User: The target is Cmr5 from Leadbettera azotonutricia, a protein associated with the type III-B CRISPR RAMP module, and the binder is a nanobody.

Target sequence: MQTKQQKRAEFALEQIANFGTPVPSKSVSFIVSTPTMLLMNGLGQTLAFLLSRGIDGNEGKVFNIIKEWLIKEQFVPEAHNLEFLKKFNSLDQAEYLKAQHETLKLLEWLKRYARAFQAIEGKN

Starting nanobody: QVQLVESGGGLVQAGGSLRLSCAASGFTSTDYVMGWYRQAPGKEREFVAAIYTPKGTTYYADSVKGRFTISRDNAKNTVYLQMNSLKPEDTAVYYCAVIDFGSSPSDDDVDYWGQGTQVTVSS

Backbone model:
């Protein structure tokens, strides 16, 4: 039986492949910054920023990872991007803080995997 | 306590093949990543290949894709690295590594390291 930490680590591992295998150095740099971004701005502002940058880049990939995790953990029901944000913004304070804590733990695992699987940029 | 034992290193001609093994003991987790890093003289240690247990998802560095294959046995605690079409540039000490999903994230990227096995590819 998996613990919650093991489930979180497994989910992050599955998601790191969305950035490439190995993970491009630009993506590693962005992913490594995301726990600090969350701590400085809070989850709501972080989600809004990530989505505002479009869905195809590093920002959109991290948005989707956080969204899918919070849906899987039953903080927010299944919803498309803007509807997800609307439902997230309706969480009471206790649930908001739990979601923020869970997201921080997830991003720490994602950071760990990004560093572990980082591409070594070749010299030309 | 976890111990990782590498074997299968040695001297081989360019174009040849080697198979590395890593056996883990004292390890009780059912969810982990196990893989290989290498370090050539004067260079930083670099990622080579990894495999996730239990799903078997694999990851490879670009420099080895198509030439190296990581696999595990059904016992779940031994992984293999089949190295084909070896080049002098593959010469390095190869380290087995484990990321245990049961541990808390640490400052280190890897929870356990092996002692390493030398691979030397001559031209």
């Amino acid at each position: 039986m998996q613990t919650k930490q093991q489930k979180r680590a497994e989910f992050a591992l599955e998601q790191i492949a969305n950035f490439g295998t190995p993970v491009p150095s630009k993506s590693v740099s962005f992913i490594v910054s995301t726990p600090t971004m969350l701590l400085m701005n809070g989850l709501g502002q972080t989600l809004a920023f990530l989505l505002s940058r479009g869905i195809d880049g590093n920002e959109g990939k991290v948005f989707n990872i956080i969204k899918e995790w919070l849906i899987k953990e039953q903080f927010v029901p299944e919803a498309h991007n803007l509807e997800f944000l609307k439902k997230f913004n309706s969480l009471d304070q206790a649930e908001y803080l739990k979601a923020q804590h869970e997201t921080l733990k997830l991003l720490e695992w994602l950071k760990r995997y990004a560093r572990a699987f980082q591409a070594i940029e070749g010299k030309n | 306590q976890v111990q990782l034992v590498e074997s299968g290193g040695g001297l081989v001609q360019a174009g040849g093949s080697l198979r590395l093994s890593c056996a883990a003991s004292g390890f009780t987790s059912t969810d982990y990543v196990m893989g290989w890093y290498r370090q050539a003289p004067g260079k930083e240690r670099e990622f080579v290949a990894a495999i996730y247990t239990p799903k078997g998802t694999t990851y490879y560095a670009d420099s080895v894709k198509g030439r190296f294959t990581i696999s595990r046995d059904n016992a779940k605690n031994t992984v293999y690295l089949q190295m084909n079409s070896l080049k002098p540039e593959d010469t390095a000490v190869y380290y087995c590594a484990v990321i245990d999903f049961g541990s808390s994230p640490s400052d280190d990227d890897v929870d356990y390291w092996g002692q390493g096995t030398q691979v030397t590819v001559s031209s």

Where does the nanobody sit?

Advisor: It is modelled on a mostly helical face of the target, where L13, W109, Y113 and F117 offer nonpolar surface, flanked by acidic E10 and E14 and basic R112 and R115. Numbering is sequential along each chain, with no antibody scheme. All structures and binding effects here come from computation rather than measurement.

User: Should D to E at binder position 111 be avoided?

Advisor: Yes, predicted binding drops sharply. In CDR3, D111 forms a salt bridge with the target's R112, whereas the mutant cannot be placed reliably on the target. Glutamate keeps the charge but adds a methylene, so this pairing may depend on aspartate's shorter reach.

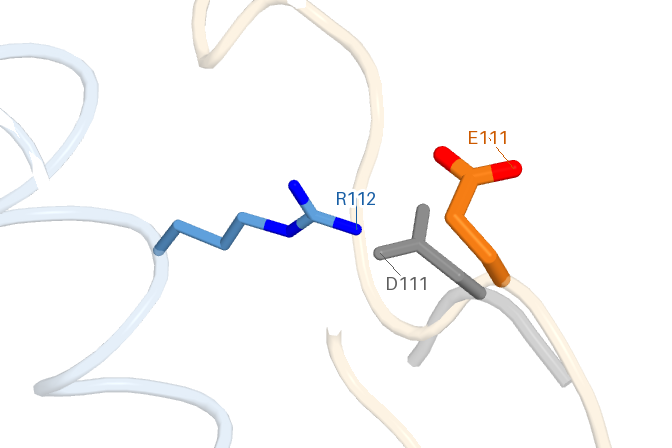
D to E at position 111 beside target R112, overlaid on the earlier design's pose, with the old side chain gray, the new one orange and the target blue. Throughout, dashed lines are the polar contacts of just the one model drawn; the description keeps to bonds found in a majority of the models.

User: How would binding shift with S to R at position 29?

Advisor: It is predicted to stay about level. S29 in CDR1 only grazes the target's Q6, and arginine finds no lasting partner. A hydrogen bond from the binder's Y59 to the backbone of target L13 also disappears, at no evident cost. The starting design remains the running best.

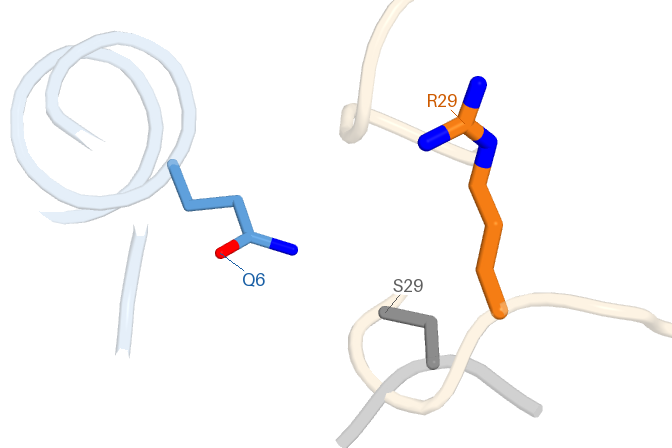
S to R at position 29, with target Q6.

User: Briefly, what is the expected effect of P to W at position 105?

Advisor: It is expected to diminish binding greatly. P105 in CDR3 rests against the target's W109, and with tryptophan no dependable binding arrangement emerges. The large indole may not fit where the compact proline sits.

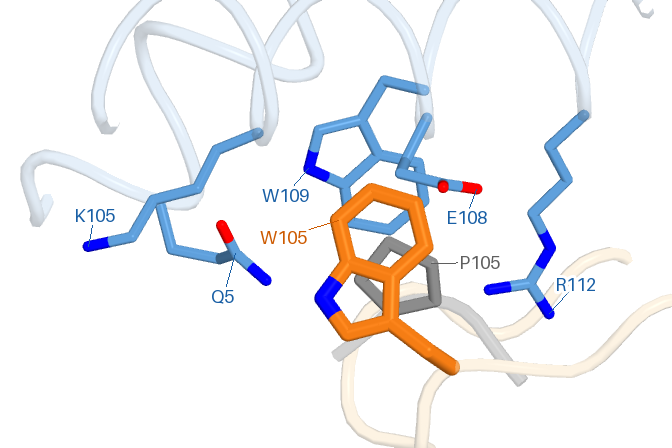
P to W at position 105, with target E108, W109 and R112.

User: Evaluate the effect of S to G at position 103 on affinity.

Advisor: Predicted affinity decreases. S103 in CDR3 brushes the target's Q5, W109 and R112, and glycine loses the touch on R112. The binder's Y59 hydrogen bond goes too, but that also happens in the neutral mutant at position 29. Extra loop flexibility from glycine is a plausible cause.

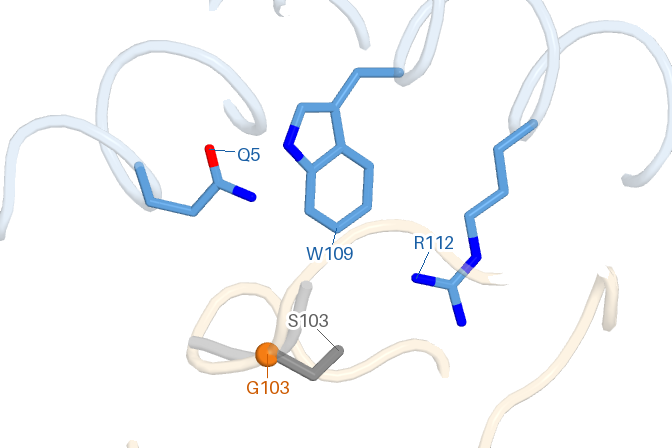
S to G at position 103, with target Q5, W109 and R112.

User: Give me a call on Y to R at position 52: keep, cut, or indifferent?

Advisor: Cut; modelled binding is far worse. Y52 in CDR2 hydrogen-bonds to the target's E10 and lies against E10 and L13. Arginine might seem a natural partner for E10, yet the mutant has no trustworthy placement. A flexible, charged chain probably cannot replace the ring's flat packing surface.

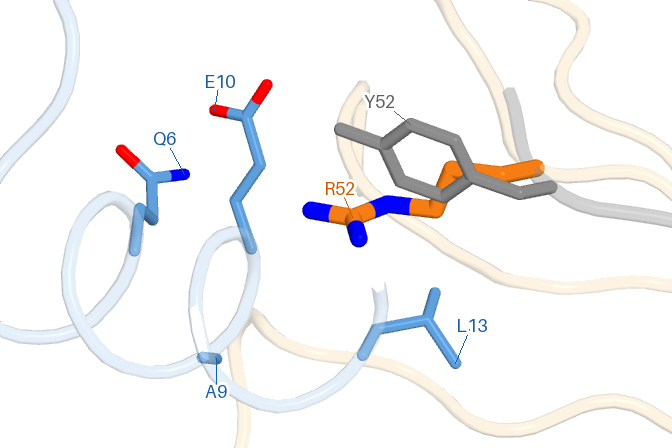
Y to R at position 52, with target Q6, A9, E10 and L13.

User: Classify F to Y at position 101: enhancing, neutral, or detrimental?

Advisor: Detrimental, by prediction. F101 in CDR3 nestles among the target's A9, E10, L13 and Y113, while the mutant's position on the target is uncertain. Tyrosine adds only a hydroxyl, which suggests that this spot has little room for extra bulk or polarity.

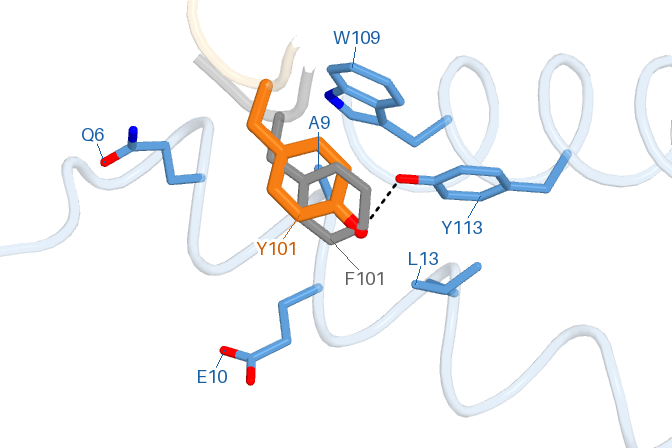
F to Y at position 101, with target A9, E10, L13 and Y113.

User: Should G to A at position 102 be avoided?

Advisor: No, it boosts predicted binding, and this mutant becomes the running best. G102 in CDR3 skims the target's Q5, alanine holds no consistent contact, and the binder's Y59 loses its hydrogen bond to target L13. These contacts do not explain the gain. Alanine may steady the loop by limiting its backbone freedom.

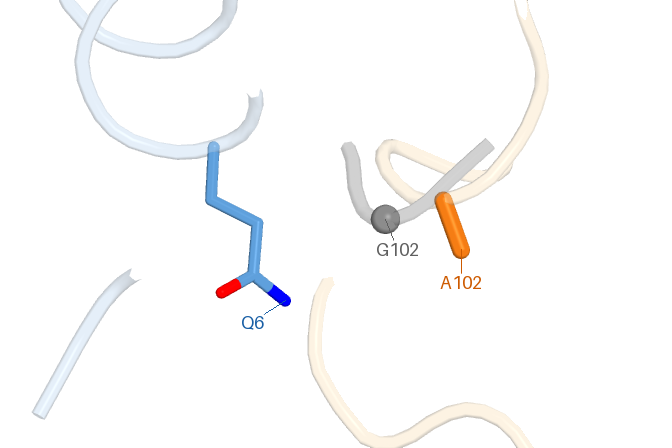
G to A at position 102, with target Q6.

User: How would binding shift if this running best took on S to P at position 104?

Advisor: It is predicted to weaken. Either residue at this CDR3 position lightly touches the target's Q5 and R112. However, the binder's S103 loses a hydrogen bond to target R112, and its A50 parts from target F117, both contacts present in the running best. Proline may force an unhelpful bend in the loop.

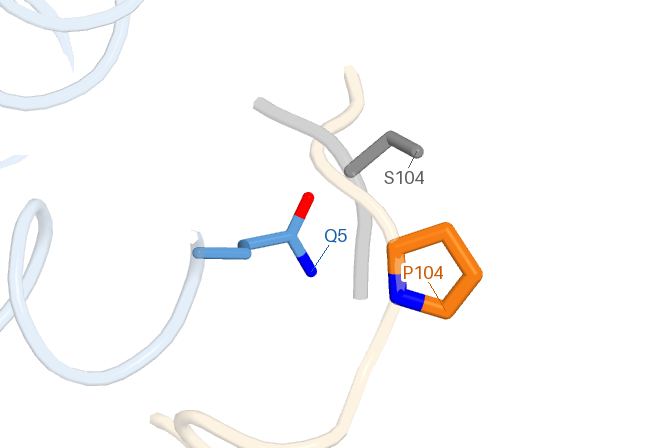
S to P at position 104, with target Q5.

User: In short, what should I expect from I to L at position 99?

Advisor: Binding is expected to diminish. Both side chains meet the target's Y113 from CDR3, but the surroundings shift. The binder's F101 trades target E10 for W109, its V33 leaves target L13, and its D62 leaves target P22. Moving the side chain's branch point seems to alter how the nanobody seats.

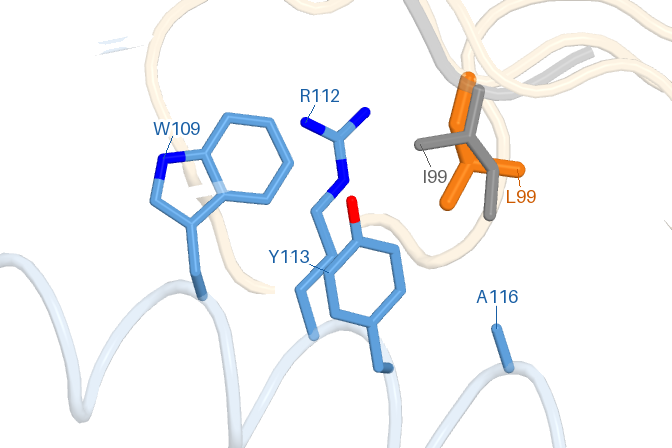
I to L at position 99, with target W109, R112, Y113 and A116.

User: Evaluate Y to S at position 59 for its effect on affinity.

Advisor: Computed affinity decreases steeply. Y59 in CDR2 still leans on the target's L13 in the running best, and the serine mutant has no well-defined docking position. Since the hydrogen bond is already gone, the ring's nonpolar surface is probably what matters.

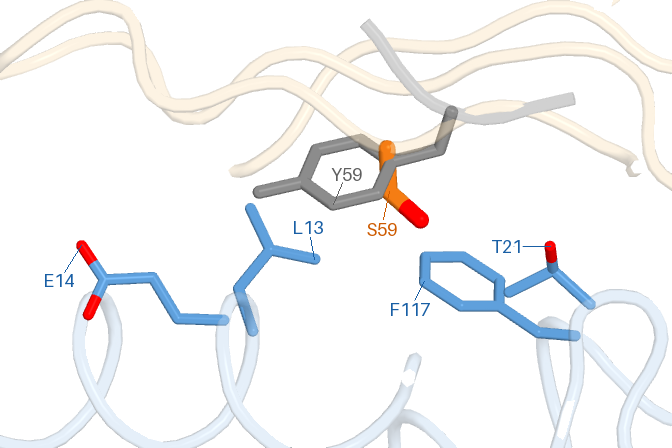
Y to S at position 59, with target L13, E14, T21 and F117.

User: Keep, cut, or indifferent on K to R at position 55?

Advisor: Cut; predicted binding worsens. In the running best, K55 in CDR2 forms a salt bridge with the target's E10, while arginine bridges to both E10 and E14. The contacts look richer, so they do not account for the decline.

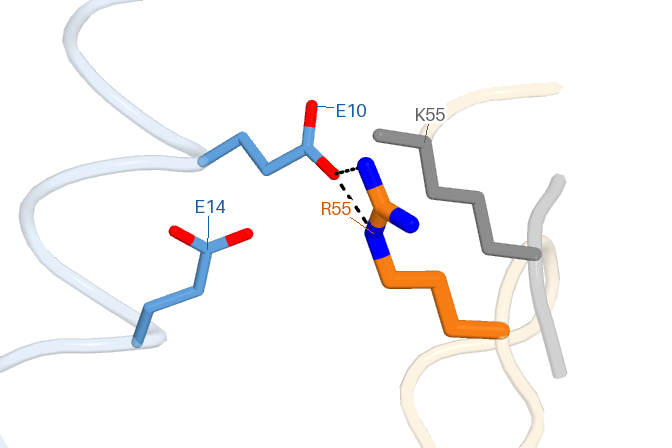
K to R at position 55, with target E10 and E14.

User: Is D to N at position 31 enhancing, neutral, or detrimental?

Advisor: Strongly detrimental in the prediction. D31 in CDR1 hydrogen-bonds to the target's Q2 in the starting design, but only brushes Q2 and Q6 in the running best. With asparagine, similar in shape but uncharged, the complex is no longer modelled reliably. The charge may matter, though such faint contacts leave the size of the loss unexplained.

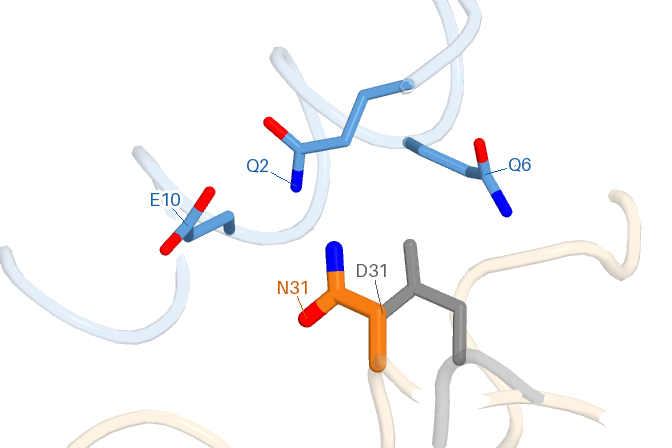
D to N at position 31, with target Q2, Q6 and E10.

User: Should D to E at position 109 be avoided?

Advisor: Not necessarily; it is predicted to be neutral. The binder's D109, in CDR3, lies against target R115 and forms a salt bridge with it. Glutamate gives up the bridge, rests on target R115 and A116, and makes a backbone hydrogen bond with R112. The binder's A102 also gains a backbone hydrogen bond with target Q5, while its A50 leaves target F117. These changes appear to cancel, and the running best keeps aspartate.

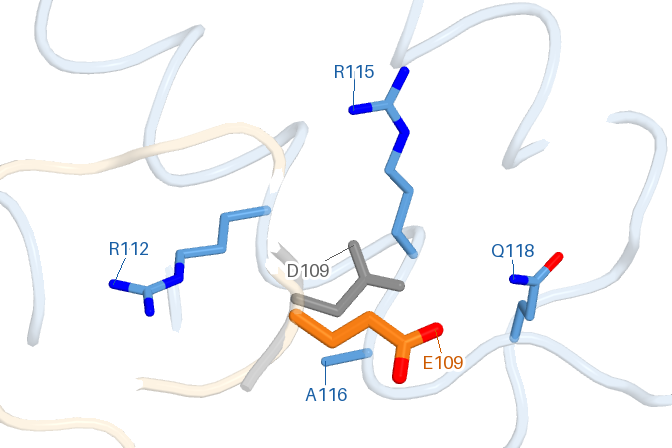
D to E at position 109, with target R112, R115, A116 and Q118.

User: How would binding move with Y to K at position 52?

Advisor: It is predicted to weaken severely. The tyrosine ring covers the target's E10 and L13, and the lysine mutant finds no convincing fit. As with arginine, positive charge near E10 seems a poor exchange for aromatic packing.

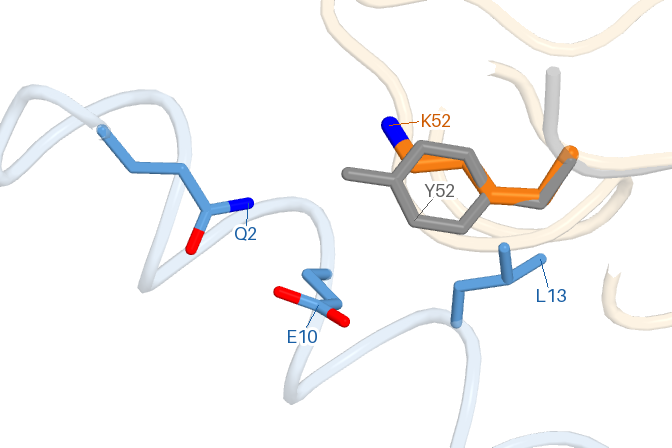
Y to K at position 52, overlaid on the earlier design's pose, with target Q2, E10 and L13.

User: I need a short answer on P to R at position 54: what is the expected effect?

Advisor: It is expected to enhance binding, and it joins A102 in the running best. P54 in CDR2 has no regular target partner, whereas arginine lies along the target's Q2 and forms a salt bridge with E10. The binder's F101 also gains a backbone hydrogen bond with target Q5. Here positive charge reaches E10 with the binder's Y52 still in place, which may be why it helps.

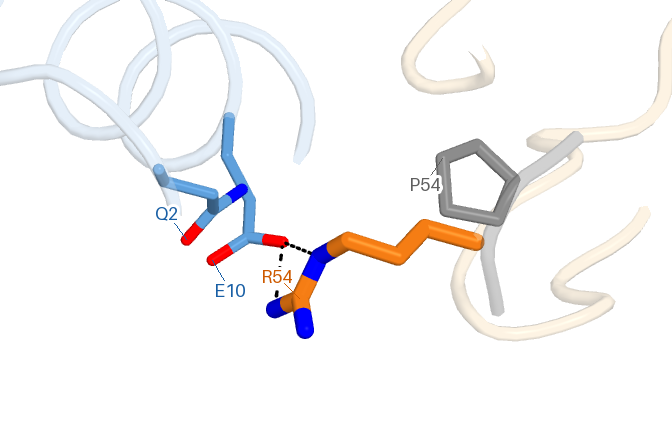
P to R at position 54, with target Q2 and E10.

User: Evaluate what P to H at position 105 does to affinity.

Advisor: It has no discernible effect on predicted affinity, so proline stays. Packing against the target's W109 gives way to a glancing contact with R112. Proline's contact thus looks dispensable, and the earlier loss with tryptophan more likely reflects its size.

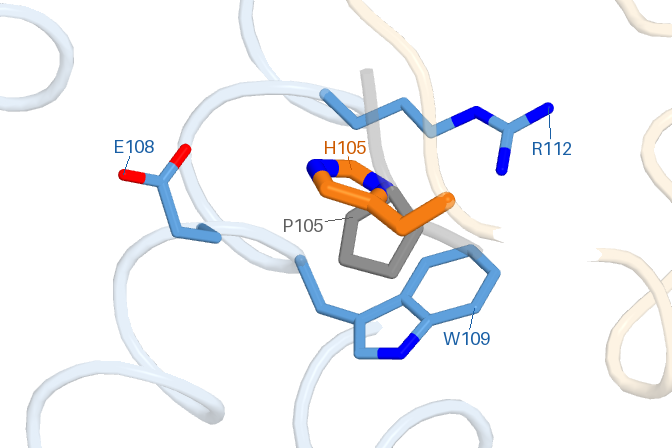
P to H at position 105, with target E108, W109 and R112.

User: What is the call on F to L at position 101: keep, cut, or indifferent?

Advisor: Keep; predicted binding improves, making this the running best. Phenylalanine contacts the target's Q6, A9, E10, L13 and Y113 and has a backbone hydrogen bond with Q5, while leucine retains only A9 and E10. The binder's A102 now meets target Q6 as its D31 stops packing there, and its D109 gains a backbone hydrogen bond with target R112. A smaller nonpolar side chain may let CDR3 settle better, consistent with the loss for the larger tyrosine.

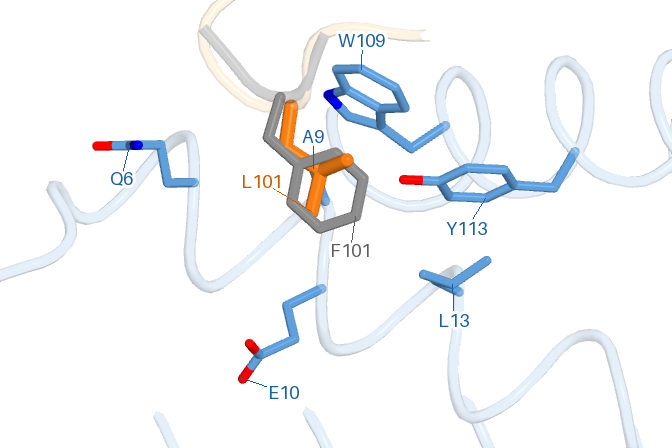
F to L at position 101, with target Q6, A9, E10, L13 and Y113.

User: Which design comes out best overall?

Advisor: The one combining G to A at position 102, P to R at position 54 and F to L at position 101. It is predicted to bind far better than the starting nanobody, and its interface is modelled with confidence.

Final nanobody: QVQLVESGGGLVQAGGSLRLSCAASGFTSTDYVMGWYRQAPGKEREFVAAIYTRKGTTYYADSVKGRFTISRDNAKNTVYLQMNSLKPEDTAVYYCAVIDLASSPSDDDVDYWGQGTQVTVSS

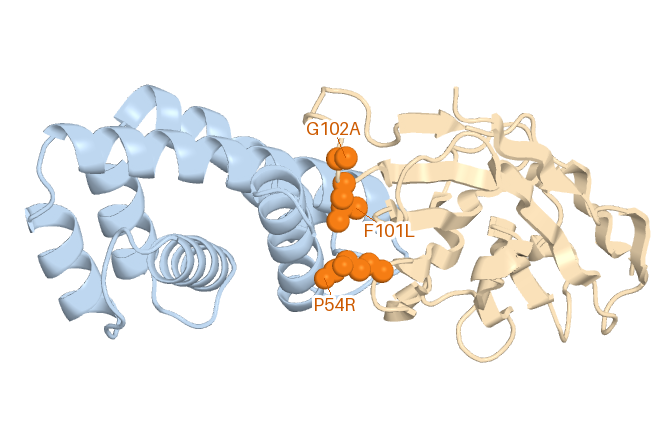
The whole final complex, with the target pale blue, the binder pale orange and the side chains that differ from the start as orange spheres.

User: What does this target want from a binder?

Advisor: The predictions favor aromatic packing over the target's L13, supplied by the binder's Y52 and Y59, with positive charge alongside: R54 pairs with target E10, and K55 with E10 and E14 in the final complex. In CDR3 they favor isoleucine at 99 against target W109 and Y113, leucine at 101 against A9 and E10, alanine at 102, and a short acidic side chain at 111 for target R112. They also favor keeping the binder's S103, S104 and D31, the last of which hydrogen-bonds to target Q2 and Q6 in the final complex.

The binder appears to tolerate arginine at 29, histidine at 105 and glutamate at 109, without gain. The predictions weigh most heavily against a basic residue at 52, serine at 59, tryptophan at 105, asparagine at 31 and glutamate at 111. They also disfavor glycine at 103, proline at 104, and the seemingly conservative substitutions to arginine at 55, leucine at 99 and tyrosine at 101.